The target was a topoisomerase from Bacilli, possibly a single domain of it: MTDEKFTKDQNIMFNTLYAIDVNQVSEKKNKLTYLSWAWAWAEVSKRSSSISYEIERNKETGLPYLYDEKTGYMVFTKVTIEGVTHEMWLPVMDSSNKAMRADSYTYKVKEYKDKKWTGGYEDRHVEGATMFDINKTIMRCLVKNLAMFGLGLYIFAGEDMPEDVSMLELASERSKTIFLNTIKVIAEENNTEYEKALELLTDTAKITADDFKWTKGDLGLLKRGVSWLKEQLVINQKENEADAK

The starting design was a 65-residue minibinder: PSDFEKALARMLFLISKYANQKLTKKKKRQLRKARKRLEKEMAKAEGNDKEDIDWLLEQFGIDLN

Here is the predicted structure of the unmutated complex.
Amino acid sequence: MTDEKFTKDQNIMFNTLYAIDVNQVSEKKNKLTYLSWAWAWAEVSKRSSSISYEIERNKETGLPYLYDEKTGYMVFTKVTIEGVTHEMWLPVMDSSNKAMRADSYTYKVKEYKDKKWTGGYEDRHVEGATMFDINKTIMRCLVKNLAMFGLGLYIFAGEDMPEDVSMLELASERSKTIFLNTIKVIAEENNTEYEKALELLTDTAKITADDFKWTKGDLGLLKRGVSWLKEQLVINQKENEADAK
Amino acid sequence: PSDFEKALARMLFLISKYANQKLTKKKKRQLRKARKRLEKEMAKAEGNDKEDIDWLLEQFGIDLN
């Protein structure tokens, strides 16, 4: 296999997985996106000739994590699909996104009354991590690892958007106008109302439908989703024609 | 409508008109002229990016090379 053919096959795999609609199986909690690990594994397995994963283990203990007293628990996974390996890691956190340690600990937060700081503090508690917490983190790590191959990747984009000031700038009006008119033409070609086509794309990308609020980053994400949108509109039109008959 | 809106409308009209047709030299020349006009109007805006026009053509499978 030539390097050009291998690279082309990688792009096809990525685009195939990227095009899969994951909205029905995704969930957002505390600004984090969750996708069913079992569903994700099944979808990639159906579409690949080979897939495997590995959980990195401590060489002395065999336990599926690394631990540091000051930084807490870290889990590492590898996923290999058709000869390509990506690695992923995640810290183990509680429901308030605090790093869990071996023992419970407390931390102080400002105390507020009537939306004003009282000048005082109150304690918050973080439980010590269990193997249940570690297993949950490993499963989430595997899902993000699969997303590196394209599956549901754009759903996760809002979690890790860089705070690069240039990408936080509002998108130019002329760039938005080109984009919006492109969506209008695509919708018309597929006998779909413009607003419905746009909403399908913005909902999938987790971006507001208010284009006045779009940043340059938002517009970039929406533009990358147009191939997926075109596929969805074709599927929806075929289903509507079948149902009408 | 602004000169930008006119240039965009012309570009979209030609894209639609030549949909599902083989692009002859004459048709490509018309598309290139419309692209050049739209690029000129994009350049008048601060922070313009010709990438948007390339992206637009890509969405409809138009190759002007």

The site was a largely helical surface formed by target residues between R174 and I186, together with K223, V226 and K230. The binder met it with three helices. Helix 1 laid F4, L8 and L12 along the target from R174 to N181, and helix 2 gathered E41, M42 and A45 around target R174. Helix 3 supplied D52, W55, L56, Q59 and F60, which covered target T182 and its surroundings.

All structures and outcomes here come from a structural model, so they are plausible predictions that no experiment has checked. Each variant made one swap in the best design so far, the incumbent, and was compared with it.

## Q59R

The helix 3 swap Q59R was predicted to be damaging. Q59 had rested against target T182 and V226, with its backbone hydrogen-bonded to target K230. The arginine variant could not be placed reliably, so its contacts were unknown, though a positive charge near that lysine may have been unwelcome. The starting design remained the incumbent.

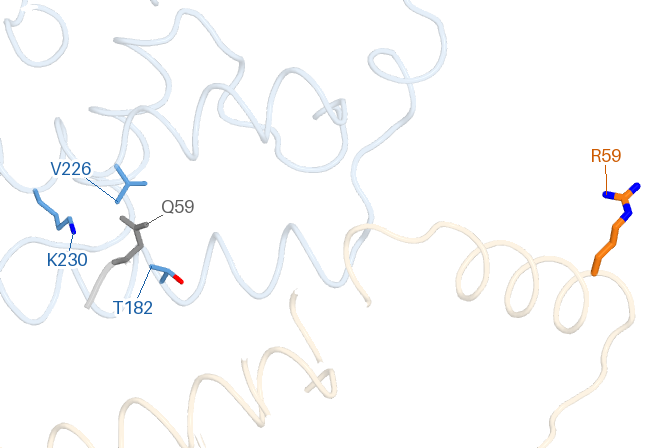
Q59R overlaid on the incumbent's pose, with the old side chain in gray, the new one in orange and target T182, V226 and K230 in blue. These views use one predicted model apiece and draw its polar contacts as dashes; the discussion ignores those that don't recur across predictions.

## F4I

With F4I, in helix 1, predicted affinity fell sharply. The phenylalanine had lain against target R174, T177 and I178, and without it no dependable binding arrangement emerged. A flat ring can cover an arginine side chain and its neighbors, a span that the shorter, branched isoleucine probably could not match.

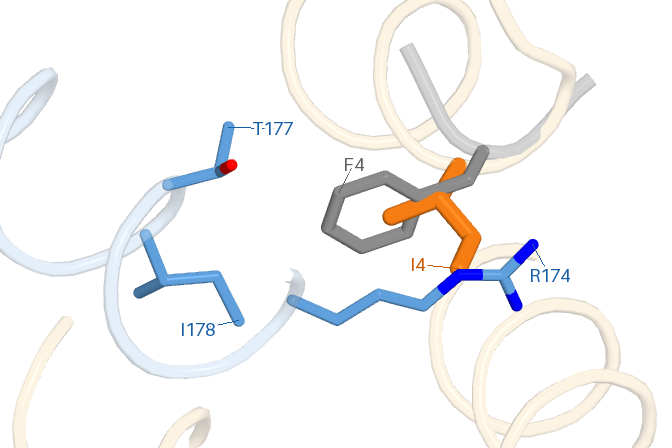
F4I superimposed on the incumbent's pose, beside target R174, T177 and I178.

## E46D

The E46D variant outperformed the incumbent in silico. E46, in helix 2, had made no lasting contact with the target, whereas D46 touched target S172 and hydrogen-bonded to it. Aspartate carries the same charge on a side chain one carbon shorter, which may have positioned it better for the serine. This variant became the incumbent.

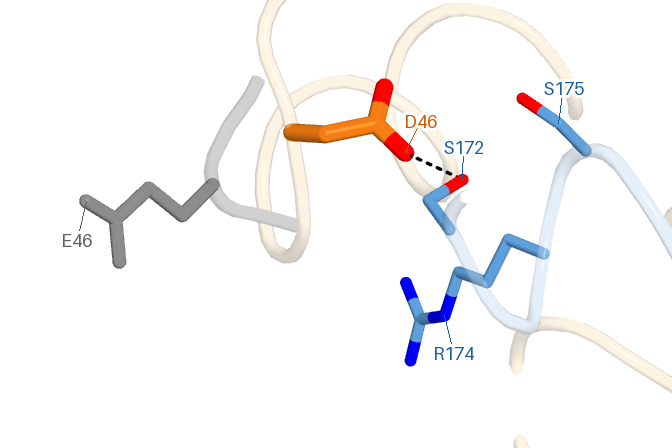
E46D with target S172, R174 and S175.

## L56T

The predicted effect of L56T was negative. In helix 3, leucine had nestled against target I178 and T182. Threonine kept the T182 contact and added a hydrogen bond there, but lost I178, which binder D52 now touched. The polar bond apparently did not repay the loss of hydrophobic bulk, and leucine stayed.

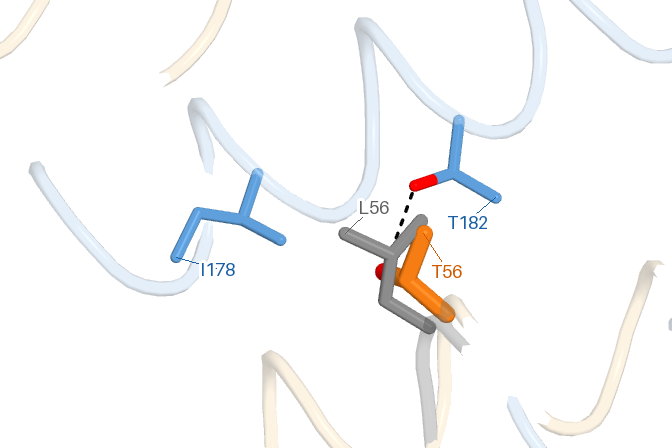
L56T next to target I178 and T182.

## D49G

Predicted affinity rose steeply with D49G. Neither residue at this binder loop position had a persistent target contact, and D46 stopped packing against target S172, so the contacts did not explain the gain. Glycine can adopt backbone angles that other residues find costly, and it may have eased the turn between helices 2 and 3. The new incumbent carried E46D and D49G.

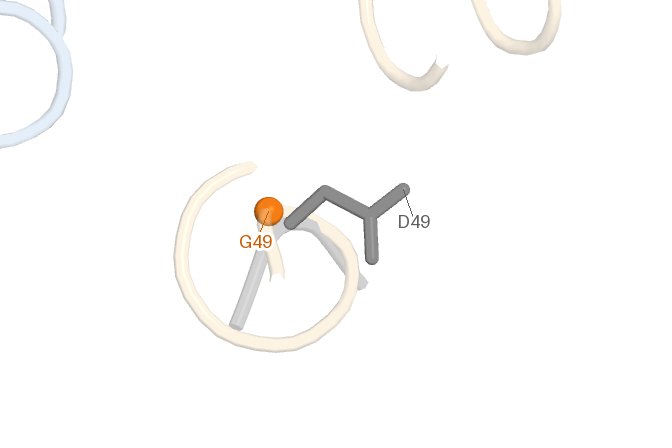
D49G, with no target residue near enough to be drawn.

## D52K

D52K underperformed the incumbent in silico by a wide margin. From helix 3, D52 had sat against target S175, hydrogen-bonded to it and formed a salt bridge with target K223. The model found no trustworthy pose for the variant. Reversing the charge likely turned an attraction to K223 into a repulsion.

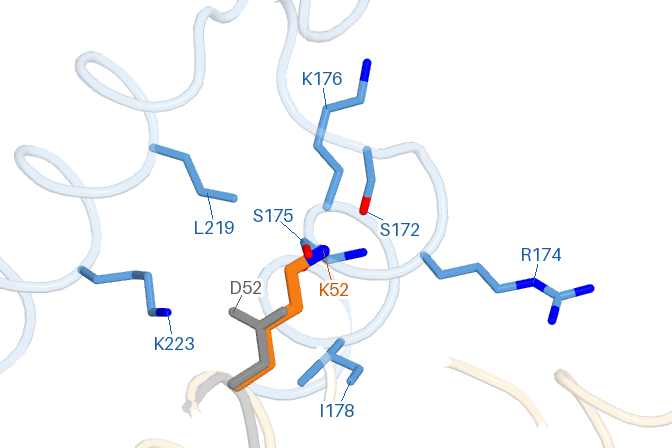
D52K laid onto the incumbent's pose, among target S172, R174, S175, K176, I178, L219 and K223.

## L38M

The helix 2 swap L38M had a negative predicted effect. L38 had no consistent contact with the target, while methionine reached target I178, so the contacts alone gave no reason for the decline. Perhaps the more flexible side chain supported the binder's own fold less well. An extra contact did not guarantee a better design.

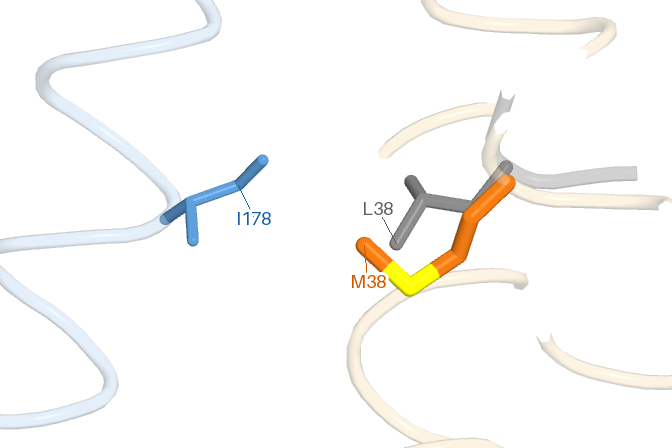
L38M near target I178.

## F4W

F4W was predicted to be tolerated, with no clear gain or loss. Tryptophan covered target R174, T177 and I178, just as phenylalanine had. Elsewhere, binder L8 lost target T177 and N181, while binder L12 gained target V185. Target R174 traded its hydrogen bond with the binder's E41 backbone for bonds with the backbones of D46 and G47.

Set beside F4I, this suggested that position 4 needed an aromatic ring but had room for a larger one. The incumbent kept F4.

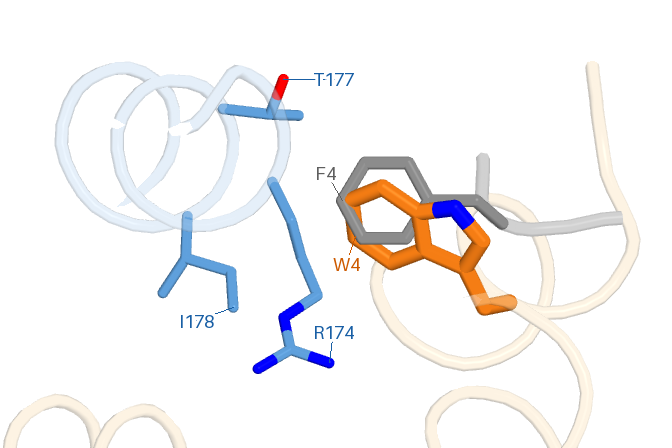
F4W against target R174, T177 and I178.

## F60L

Predicted affinity held roughly level with F60L. In helix 3, F60 had covered target T182, V185 and I186, and leucine retained the first two. Binder Q59 gained a hydrogen bond to target K230, while binder L56 lost touch with T182. A smaller hydrophobic side chain seemed adequate for this mostly nonpolar patch, but the swap was not carried forward.

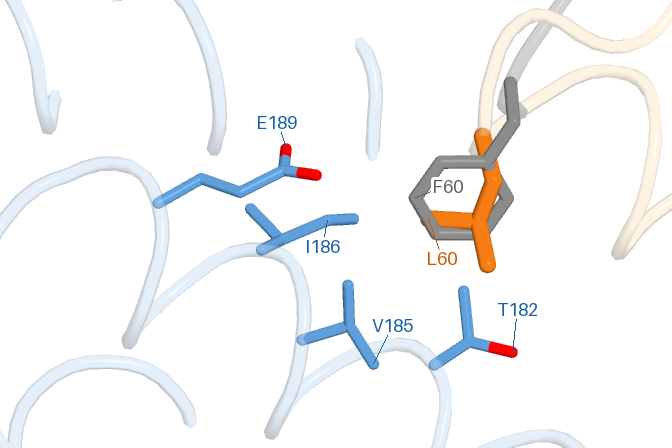
F60L with target T182, V185, I186 and E189.

## D52E

The D52E variant performed about as well as the incumbent in silico. Glutamate preserved the salt bridge with target K223 and still touched target S175, though the hydrogen bond to that serine was gone. This pointed to the negative charge as the more important feature of the position. D52 stayed in place.

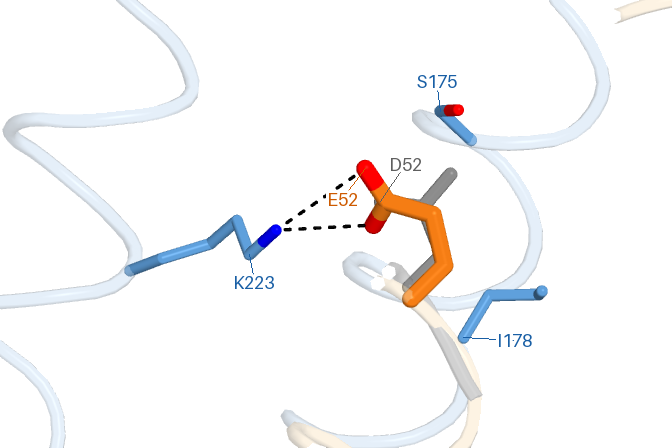
D52E alongside target S175, I178 and K223.

## F60H

F60H was predicted to be severely damaging. Of the phenylalanine's target partners, T182, V185 and I186, histidine held only V185, and binder L8 also lost target N181. Since leucine had been tolerated here, the patch probably valued hydrophobic character over ring shape, and burying histidine's polar nitrogens would be costly.

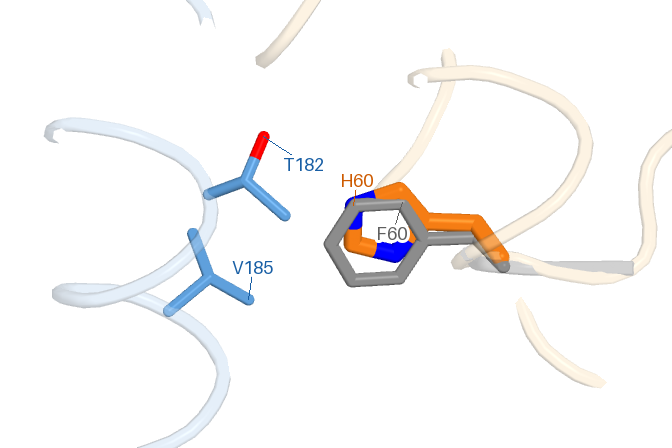
F60H by target T182 and V185, with the old binder laid onto the new pose.

## E41D

The predicted effect of E41D, in helix 2, was strongly negative. Both residues hydrogen-bonded to target R174 through the binder's backbone, leaving the drop unexplained by contacts. Aspartate generally favors helices less than glutamate does, which may have mattered at this spot. The same substitution had helped at position 46, a reminder that even a conservative swap depends on its setting.

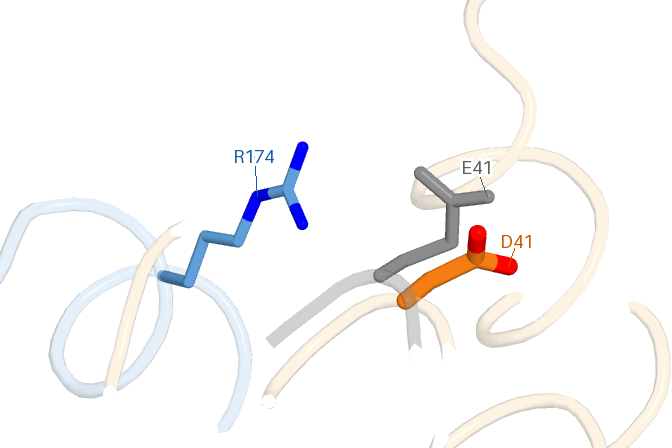
E41D beside target R174.

## M42I

M42I brought a large fall in predicted affinity. Methionine had stretched from helix 2 to both R174 and I178 of the target. Isoleucine reached only I178, which binder D52 now also touched. The long, unbranched methionine seemed better shaped to lie along the arginine, and it was retained.

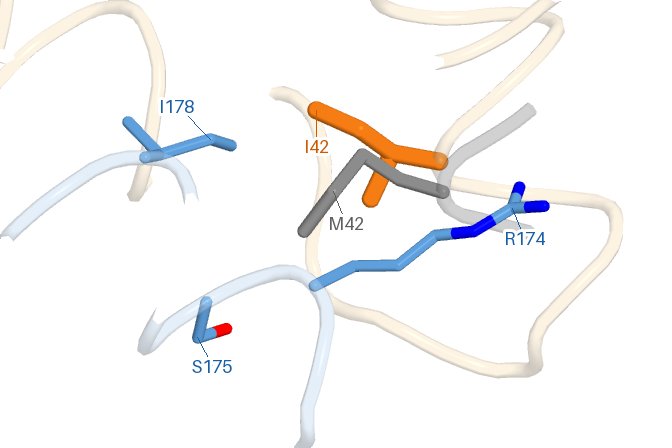
M42I with target R174, S175 and I178.

## D52V

In silico, D52V heavily underperformed the incumbent. The variant had no reliable pose, and valine's side chain could offer neither aspartate's hydrogen bond to target S175 nor its salt bridge with target K223. With glutamate tolerated and both lysine and valine damaging, the simplest reading was that position 52 needed an acid.

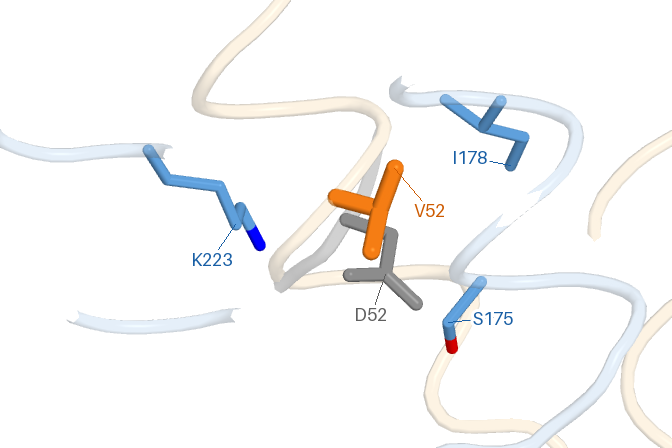
D52V overlaid on the incumbent's pose, near target S175, I178 and K223.

## I15A

The helix 1 swap I15A was predicted to be advantageous. Neither isoleucine nor alanine made a stable target contact, but their neighbors gained some. Binder L12 now reached target T182 and V185, and binder S16 hydrogen-bonded to target E189, although binder L56 lost T182. Removing bulk may have let helix 1 settle closer to the target. The swap was kept.

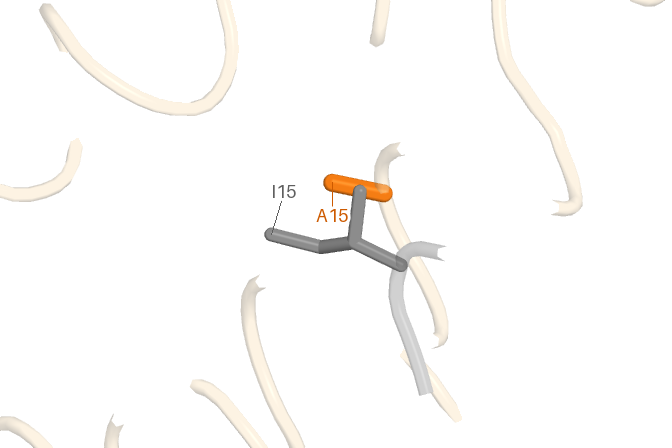
I15A, with no target residue close enough to show.

## The resulting design

The best design overall combined I15A, E46D and D49G: PSDFEKALARMLFLASKYANQKLTKKKKRQLRKARKRLEKEMAKADGNGKEDIDWLLEQFGIDLN

It far outperformed the starting design in silico, and its interface was predicted with confidence.

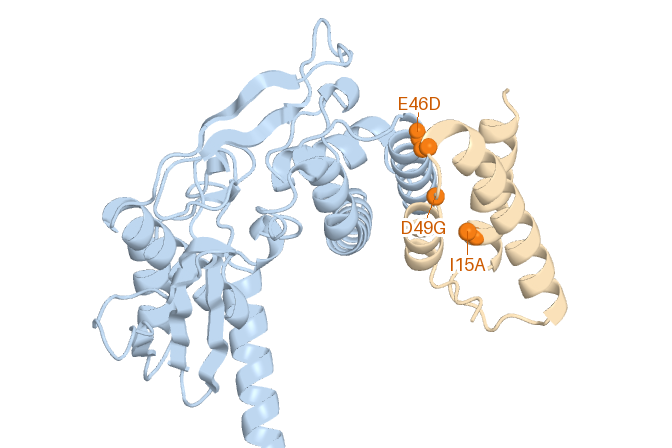
The whole final complex, with the target in pale blue, the binder in pale orange and the changes I15A, E46D and D49G as orange spheres.

## What this target wants from a binder

The predictions favored hydrophobic coverage of the target helix around I178, T182 and V185. On the binder, that meant an aromatic ring at position 4, methionine over isoleucine at 42, leucine over threonine at 56, and phenylalanine or leucine at 60. They also favored an acid at 52, facing target K223, and glutamine over arginine at 59. Binder L8, L12, S16, A45 and W55 contributed to the final interface too, but were never varied.

Supporting positions mattered as well. The model preferred alanine at 15, aspartate at 46 and glycine at 49, although none held a steady target contact in the final complex. It also preferred leucine to methionine at 38 and glutamate to aspartate at 41.

The changes to avoid, by these predictions, were removing the negative charge at 52, putting polar side chains at 56 or 60, shortening the acid at 41, and replacing the ring at 4 or the methionine at 42 with a shorter, branched side chain.